The target was intraflagellar transport protein 25 homolog.

Target sequence: MKAADWCLSSAGAALVLATSSDEQHPAENVADGSSETFWTTTGMFPQEFIIGFPKCVKISKVAIQCYLVRTLRIERSVSKDPVGFEQCIEKDLQHTEGQLQMEEFPLPDFQATYLRFIIKSAFDHFVSVHRVMAEGTAEDT

Starting minibinder: GKESEALLEEFASLIESNEVNATKSIREELMKIIDNSKSIEEARERAEDYAYHLVKHKRFLKKILGQ

Co-folded model of the target and the binder:
């Protein structure tokens, strides 16, 4: 069996928060498995969104496909509610004009009920996030 | 005021004339920009900058995605 992508809406993932959103490009678009749909920001940075899983899952890798993101922070929570976030990564991404950014972050021995994606800064006025992915297996106990 | 509302509609119309939907959230952000400006001249400059970069962003995404 291949590892699951817990960030898919079809796998039970839910967008629990987005700090801004164009109604034609809502945050749910990051979880539909398509790079052709996207969440877009409408306001000043920082901006963030939170994705929740149906249960606590073990994650080995997080990936993001986005555009114009400069400083990205990823946090996680193992709580039943979207609170108690702990930083996992913070990275300045590279940008090439006309190309989507594809970033992968190995996260060994990592569990989460929620992932929080914080865009601290951008290369321009707006960013888009096209997909987020969390590879791993469900935690049974 | 009347000047703020006229600016909002001016730039919302500009956005839509460039095939970008000026949704409620975009209009709300434009309104914030205009209301937080020190003068009508500053409000116009900032609203124009916002509208220009919004249209540019949407065009680039359409191009990158082959849409």
């Amino acid at each position: 069996m291949k590892a699951a992508d817990w960030c898919l809406s079809s796998a039970g993932a839910a967008l629990v928060l987005a700090t801004s959103s164009d109604e034609q490009h809502p945050a749910e678009n990051v979880a539909d498995g398509s790079s052709e749909t996207f969440w877009t920001t409408t306001g000043m940075f920082p901006q963030e969104f939170i994705i929740g899983f149906p249960k606590c899952v073990k994650i080995s890798k997080v990936a993001i496909q986005c555009y114009l993101v400069r400083t990205l922070r990823i946090e996680r929570s193992v709580s039943k509610d979207p609170v108690g976030f702990e930083q996992c990564i913070e990275k300045d991404l590279q940008h090439t004009e006309g190309q989507l950014q594809m970033e992968e972050f190995p996260l060994p021995d990592f569990q989460a009920t929620y992932l929080r994606f914080i865009i601290k800064s951008a290369f321009d006025h707006f960013v888009s996030v096209h997909r987020v992915m969390a590879e791993g297996t469900a935690e049974d106990t | 005021g009347k000047e703020s509302e006229a600016l909002l509609e001016e730039f919302a119309s500009l956005i839509e004339s460039n095939e970008v939907n000026a949704t409620k959230s975009i209009r709300e952000e434009l309104m914030k920009i205009i209301d937080n400006s020190k003068s009508i001249e500053e409000a116009r400059e900032r609203a124009e900058d916002y509208a220009y970069h919004l249209v540019k962003h949407k065009r680039f995404l359409k191009k990158i995605l082959g849409q």

All structures and outcomes described here were computed, and none was measured.

Round 1 made the binder changes I26Q+L54R. In helix 2, I26 had only grazed the target's D22 and T42, while L54 in helix 3 had rested against target F126. The variant was far inferior by the score, so the starting design remained the reference. No reliable bound arrangement emerged. Putting a charge against an aromatic ring may have spoiled a hydrophobic contact, but neither change was tested alone.

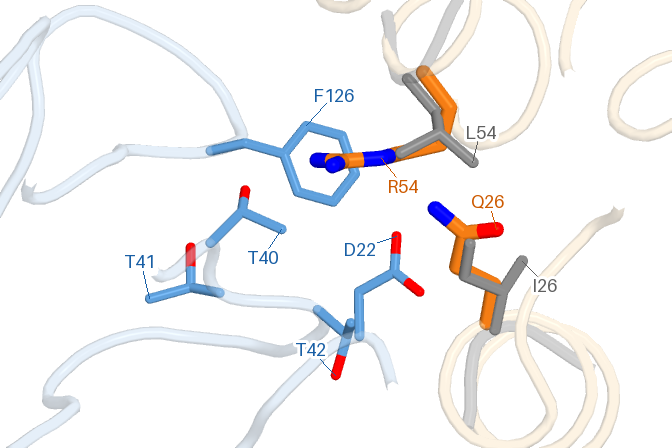
I26Q+L54R laid onto the earlier pose near target D22, T42 and F126, with old side chains gray, new ones orange and target residues blue. Dashes in these pictures mark polar contacts in a single prediction; the discussion ignores those that don't recur across predictions.

Round 2 tried K58M in helix 3, where the lysine had formed a salt bridge with target D22. By the score this was far superior, and it became the reference. The methionine lay against the target's H25, F38 and T40, and binder H57 picked up target Y67. This partly aromatic patch probably suited a flexible nonpolar chain well enough to outweigh the lost ion pair.

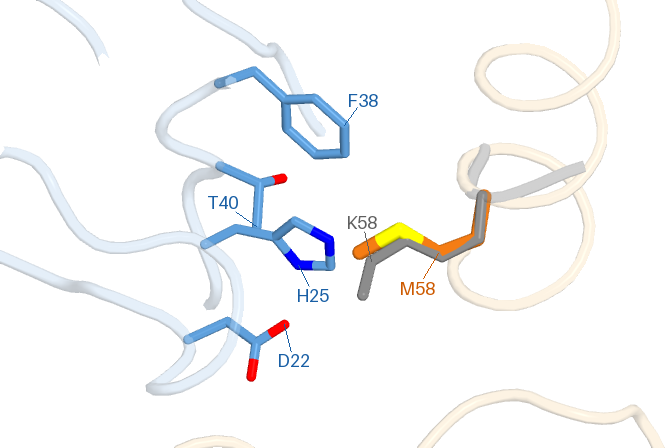
K58M beside target D22, H25, F38 and T40.

Round 3 combined two helix 3 changes, H53Y+L65W. H53 had touched target H125 and F126, and L65 had sat against target E36, F38 and H130. The pair proved far inferior to the reference by the score. Y53 kept only H125, while W65 met target L100 and H130, leaving E36 and F38. Binder M58 also lost F38. The larger rings may have fitted poorly, though their effects could not be separated.

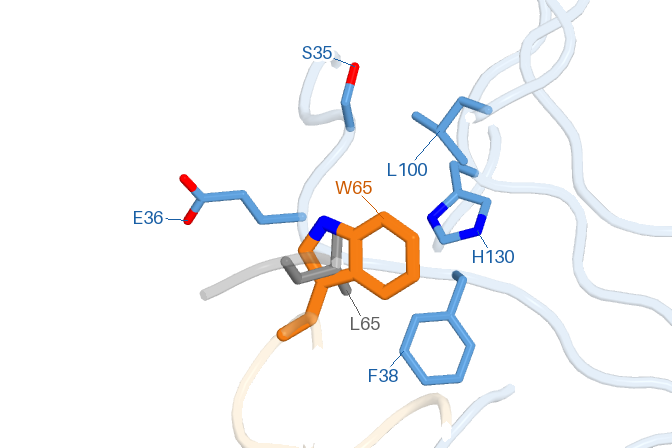
L65W among target E36, F38, L100 and H130.

In round 4 the changes were S25H+L65H. S25, in helix 2, had hydrogen bonded to target E23 and the backbone of target S21, while L65 had its contacts with target E36, F38 and H130. The score rated this variant far inferior. The histidine at 25 kept the S21 bond but lost those to E23. The one at 65 bonded to the E36 backbone but left H130, and neighboring I64 lost target Y67 and G98. Disruption at either site could have been responsible.

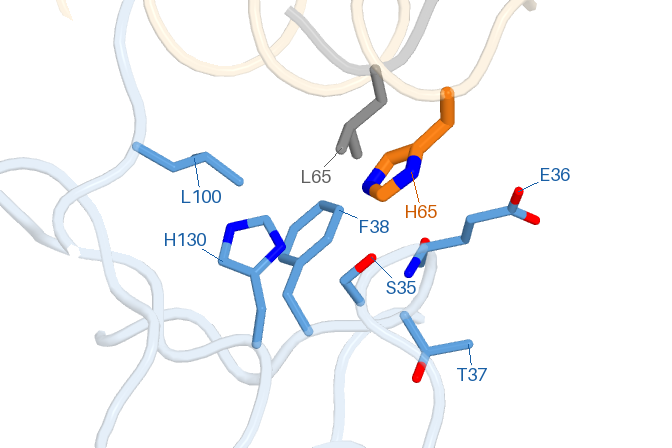
L65H with target E36, F38 and H130.

Round 5 tested N21K+E28R. The binder loop residue N21 had touched and hydrogen bonded to target Q24, whereas E28 in helix 2 had no lasting contact with the target. The result was superior by the score, and both changes joined K58M in the reference. K21 still touched Q24, without the hydrogen bond, binder T23 gained contact with Q24, and R28 found no steady partner. The added positive charge might have complemented the target's acidic D22 and E23, but neither change could be credited individually.

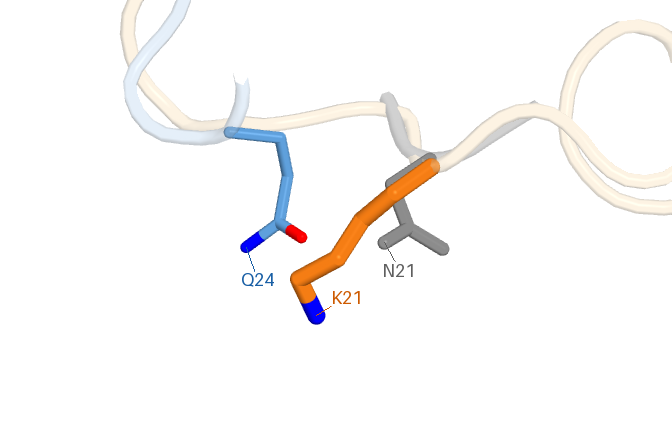
N21K next to target Q24.

Round 6 made D49N in helix 3, replacing an aspartate that had hydrogen bonded to target H125. It came out about level by the score, and the reference kept D49. The asparagine made the same bond, which suggested that a polar partner was enough here and the negative charge mattered little.

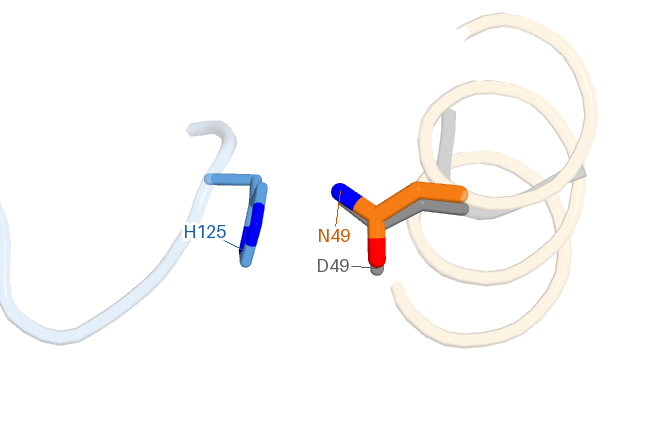
D49N next to target H125.

Round 7 tried L65A, shortening the leucine that had lain against target E36, F38 and H130. This was inferior by the score. Alanine reached only E36, while binder M58 lost target F38 and binder L61 lost target Y67. A methyl group was probably too small to cover this surface or support the neighboring contacts.

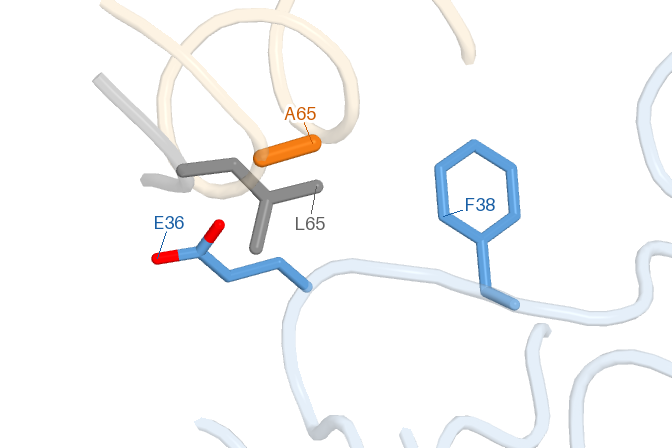
L65A near target E36 and F38, with the old binder laid onto the new pose.

The changes in round 8 were Y50W+L65V. Y50, in helix 3, had hydrogen bonded to the backbone of target T42 and leaned on target F126, and L65 had spanned target E36, F38 and H130. By the score, the combination was far inferior. W50 touched target H125 in place of both earlier partners, V65 reached only E36, and the salt bridge from binder K56 to target D124 disappeared. Tryptophan lacks the tyrosine hydroxyl and valine is shorter than leucine, so either could have contributed.

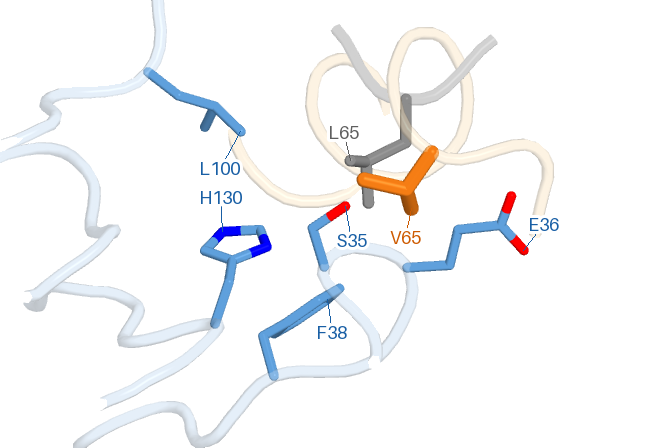
L65V among target E36, F38 and H130.

Round 9 introduced L61K in helix 3, where the leucine had nestled against target F38, Y67 and S128. The variant was far inferior by the score. Lysine kept F38 and formed hydrogen bonds to target S128 and H130, but it lost Y67, as did binder H57. The new bonds probably did not repay the cost of drawing a charged group out of water into an aromatic patch.

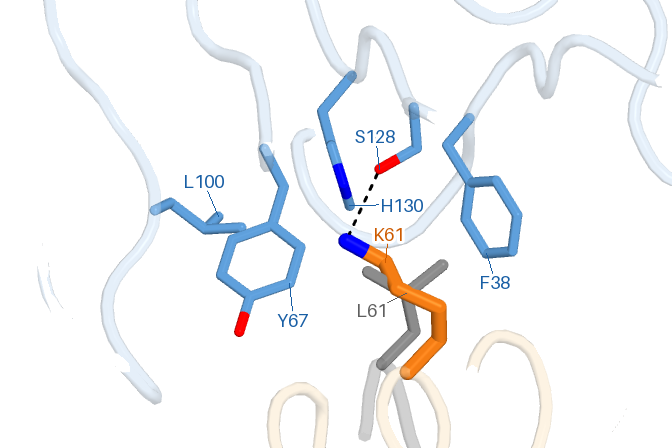
L61K with target F38, Y67, S128 and H130.

Round 10 tested K21R+L61R. K21 had touched target Q24, and L61 had met target F38, Y67 and S128. The outcome was a design far inferior to the reference by the score. R21 retained Q24, and R61 retained F38 and S128 but lost Y67. Given the lysine result, a charge at position 61 was the likelier cause, although this pair did not isolate it.

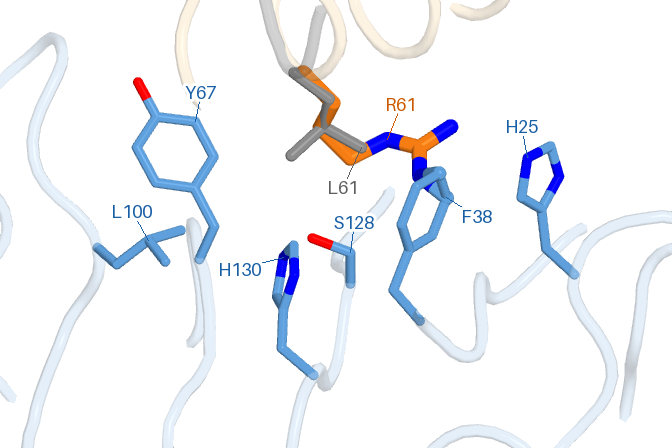
L61R with target F38, Y67 and S128.

Round 11 made E29T in helix 2, where the glutamate had rested on target T42. The score placed it as far inferior. Threonine kept that contact and added a hydrogen bond to the T42 backbone, while binder Y50 lost both its own bond to that backbone and its contact with target F126. The threonine may have displaced the tyrosine from a more valuable interaction, and its branched side chain is also less suited to a helix.

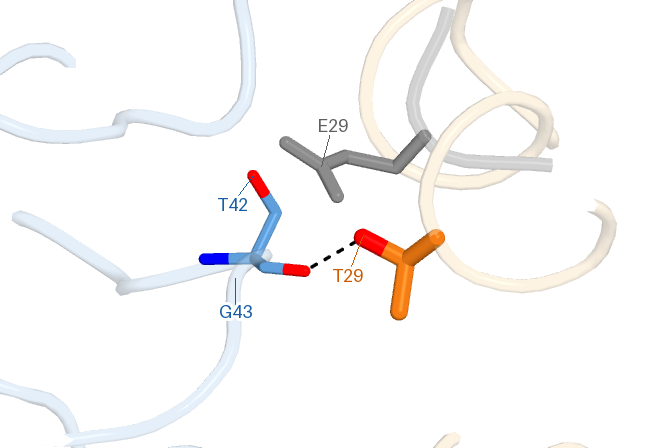
E29T beside target T42 and G43.

Round 12 tried Y50G, removing the side chain that had linked the target's T42 backbone and F126. This variant was far inferior by the score, and it could not be placed on the target with any certainty. Losing the ring and hydroxyl probably removed an anchor, and glycine may also have loosened helix 3.

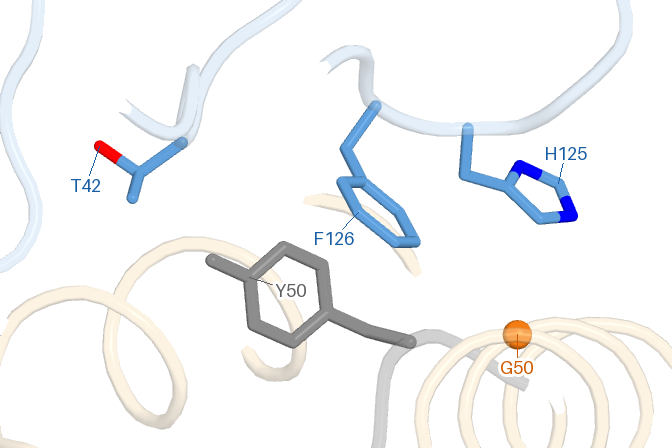
Y50G near target T42, H125 and F126.

Round 13 tested S25H alone, replacing the serine that had hydrogen bonded to target S21 and E23. Judged by the score, it was far inferior. Here the histidine preserved those bonds and added close contact with both residues, so the contacts did not explain the result. Both variants carrying S25H fared badly, which hinted that a small side chain fitted better against this target loop.

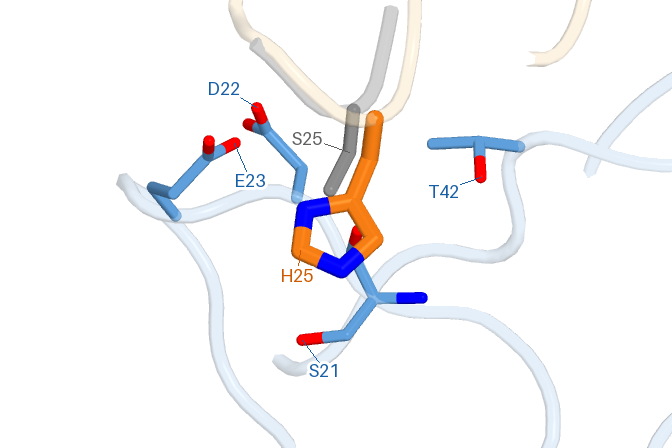
S25H beside target S21, D22, E23 and T42.

In round 14 the change was H53E, at the histidine that had lain against target H125 and F126. It was inferior by the score. The glutamate kept H125, lost F126 and sat close to the negatively charged target D124. Farther along the helix, binder L61 and I64 also lost contacts. Charge repulsion was a plausible cause, along with the loss of F126, which had also accompanied tyrosine at this position.

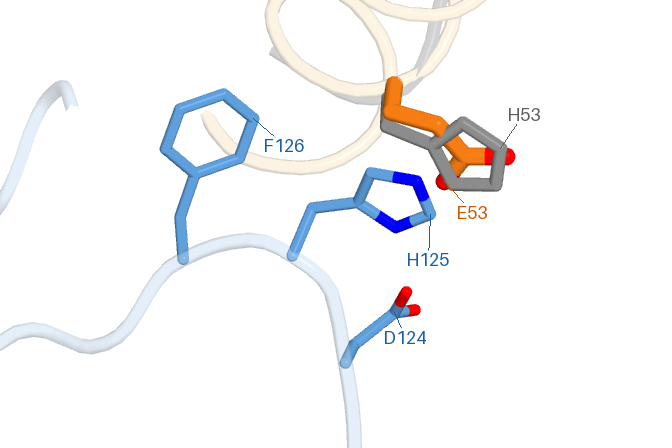
H53E with target D124, H125 and F126.

Round 15 introduced F60E in helix 3, where the phenylalanine had touched target Y67. The variant was superior by the score and became the reference. Glutamate stayed against Y67 and added a hydrogen bond to it, while binder E29 regained target G43 and binder L61 lost target S128. A carboxylate can accept a bond from a tyrosine hydroxyl, as phenylalanine cannot, and that probably accounted for the gain.

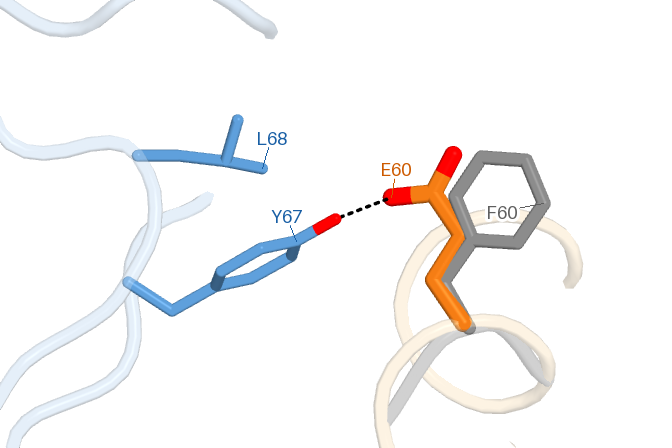
F60E beside target Y67 and L68.

Round 16 made K24L in helix 2, where the lysine had only brushed target E23. The score was essentially unchanged, so the reference kept K24. Leucine made similarly faint contact with E23, suggesting that this side chain contributed little to the interface.

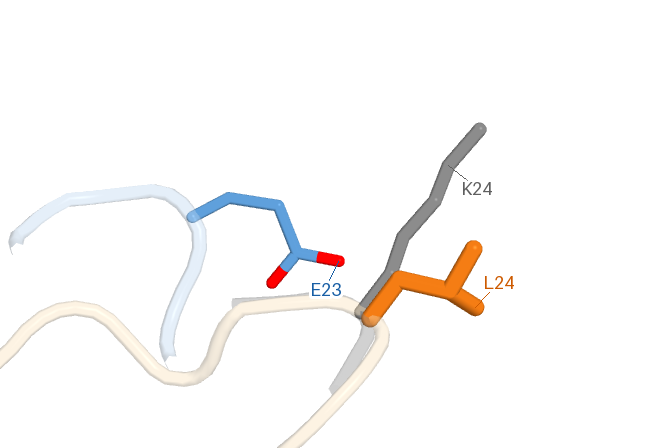
K24L near target E23.

The best design overall was the one from round 15, carrying N21K+E28R+K58M+F60E. It was far superior to the start by the score, and its interface was predicted with confidence.

Final sequence: GKESEALLEEFASLIESNEVKATKSIRRELMKIIDNSKSIEEARERAEDYAYHLVKHMRELKKILGQ

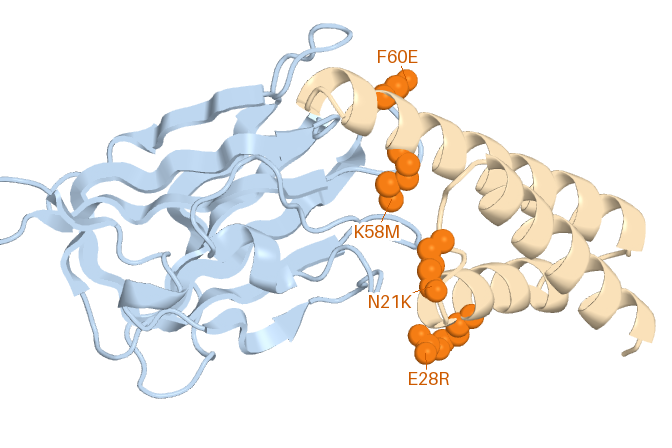
The final complex, with the target pale blue, the binder pale orange and the side chains that differ from the start as orange spheres.

For this target, the predictions favored a nonpolar face on binder helix 3: L54 against target F126, M58 against target H25, F38 and T40, L61 against target F38 and Y67, I64 against target Y67, G98 and L100, and L65 against target E36, F38 and H130. They also favored a tyrosine at binder position 50 to join the target's T42 backbone and F126, a histidine at 53 against target H125 and F126, and a glutamate at 60 to bond with target Y67. Outside that helix, the preferred binder kept the small, hydrogen bonding S25 at the target's S21 to E23 loop and E29 beside target T42, and carried K21 and R28 together. Binder positions 24 and 49 each tolerated the one alternative tried.

The predictions argued against a positive charge at binder position 58 or 61, and possibly 54, and against an acid at 53, close to target D124. They also disfavored histidine at 25, threonine at 29 and removal of the ring at 50. Every variant that replaced binder L65 was inferior by the score, though only alanine was tested alone, so a medium-sized hydrophobic side chain was the best supported choice there.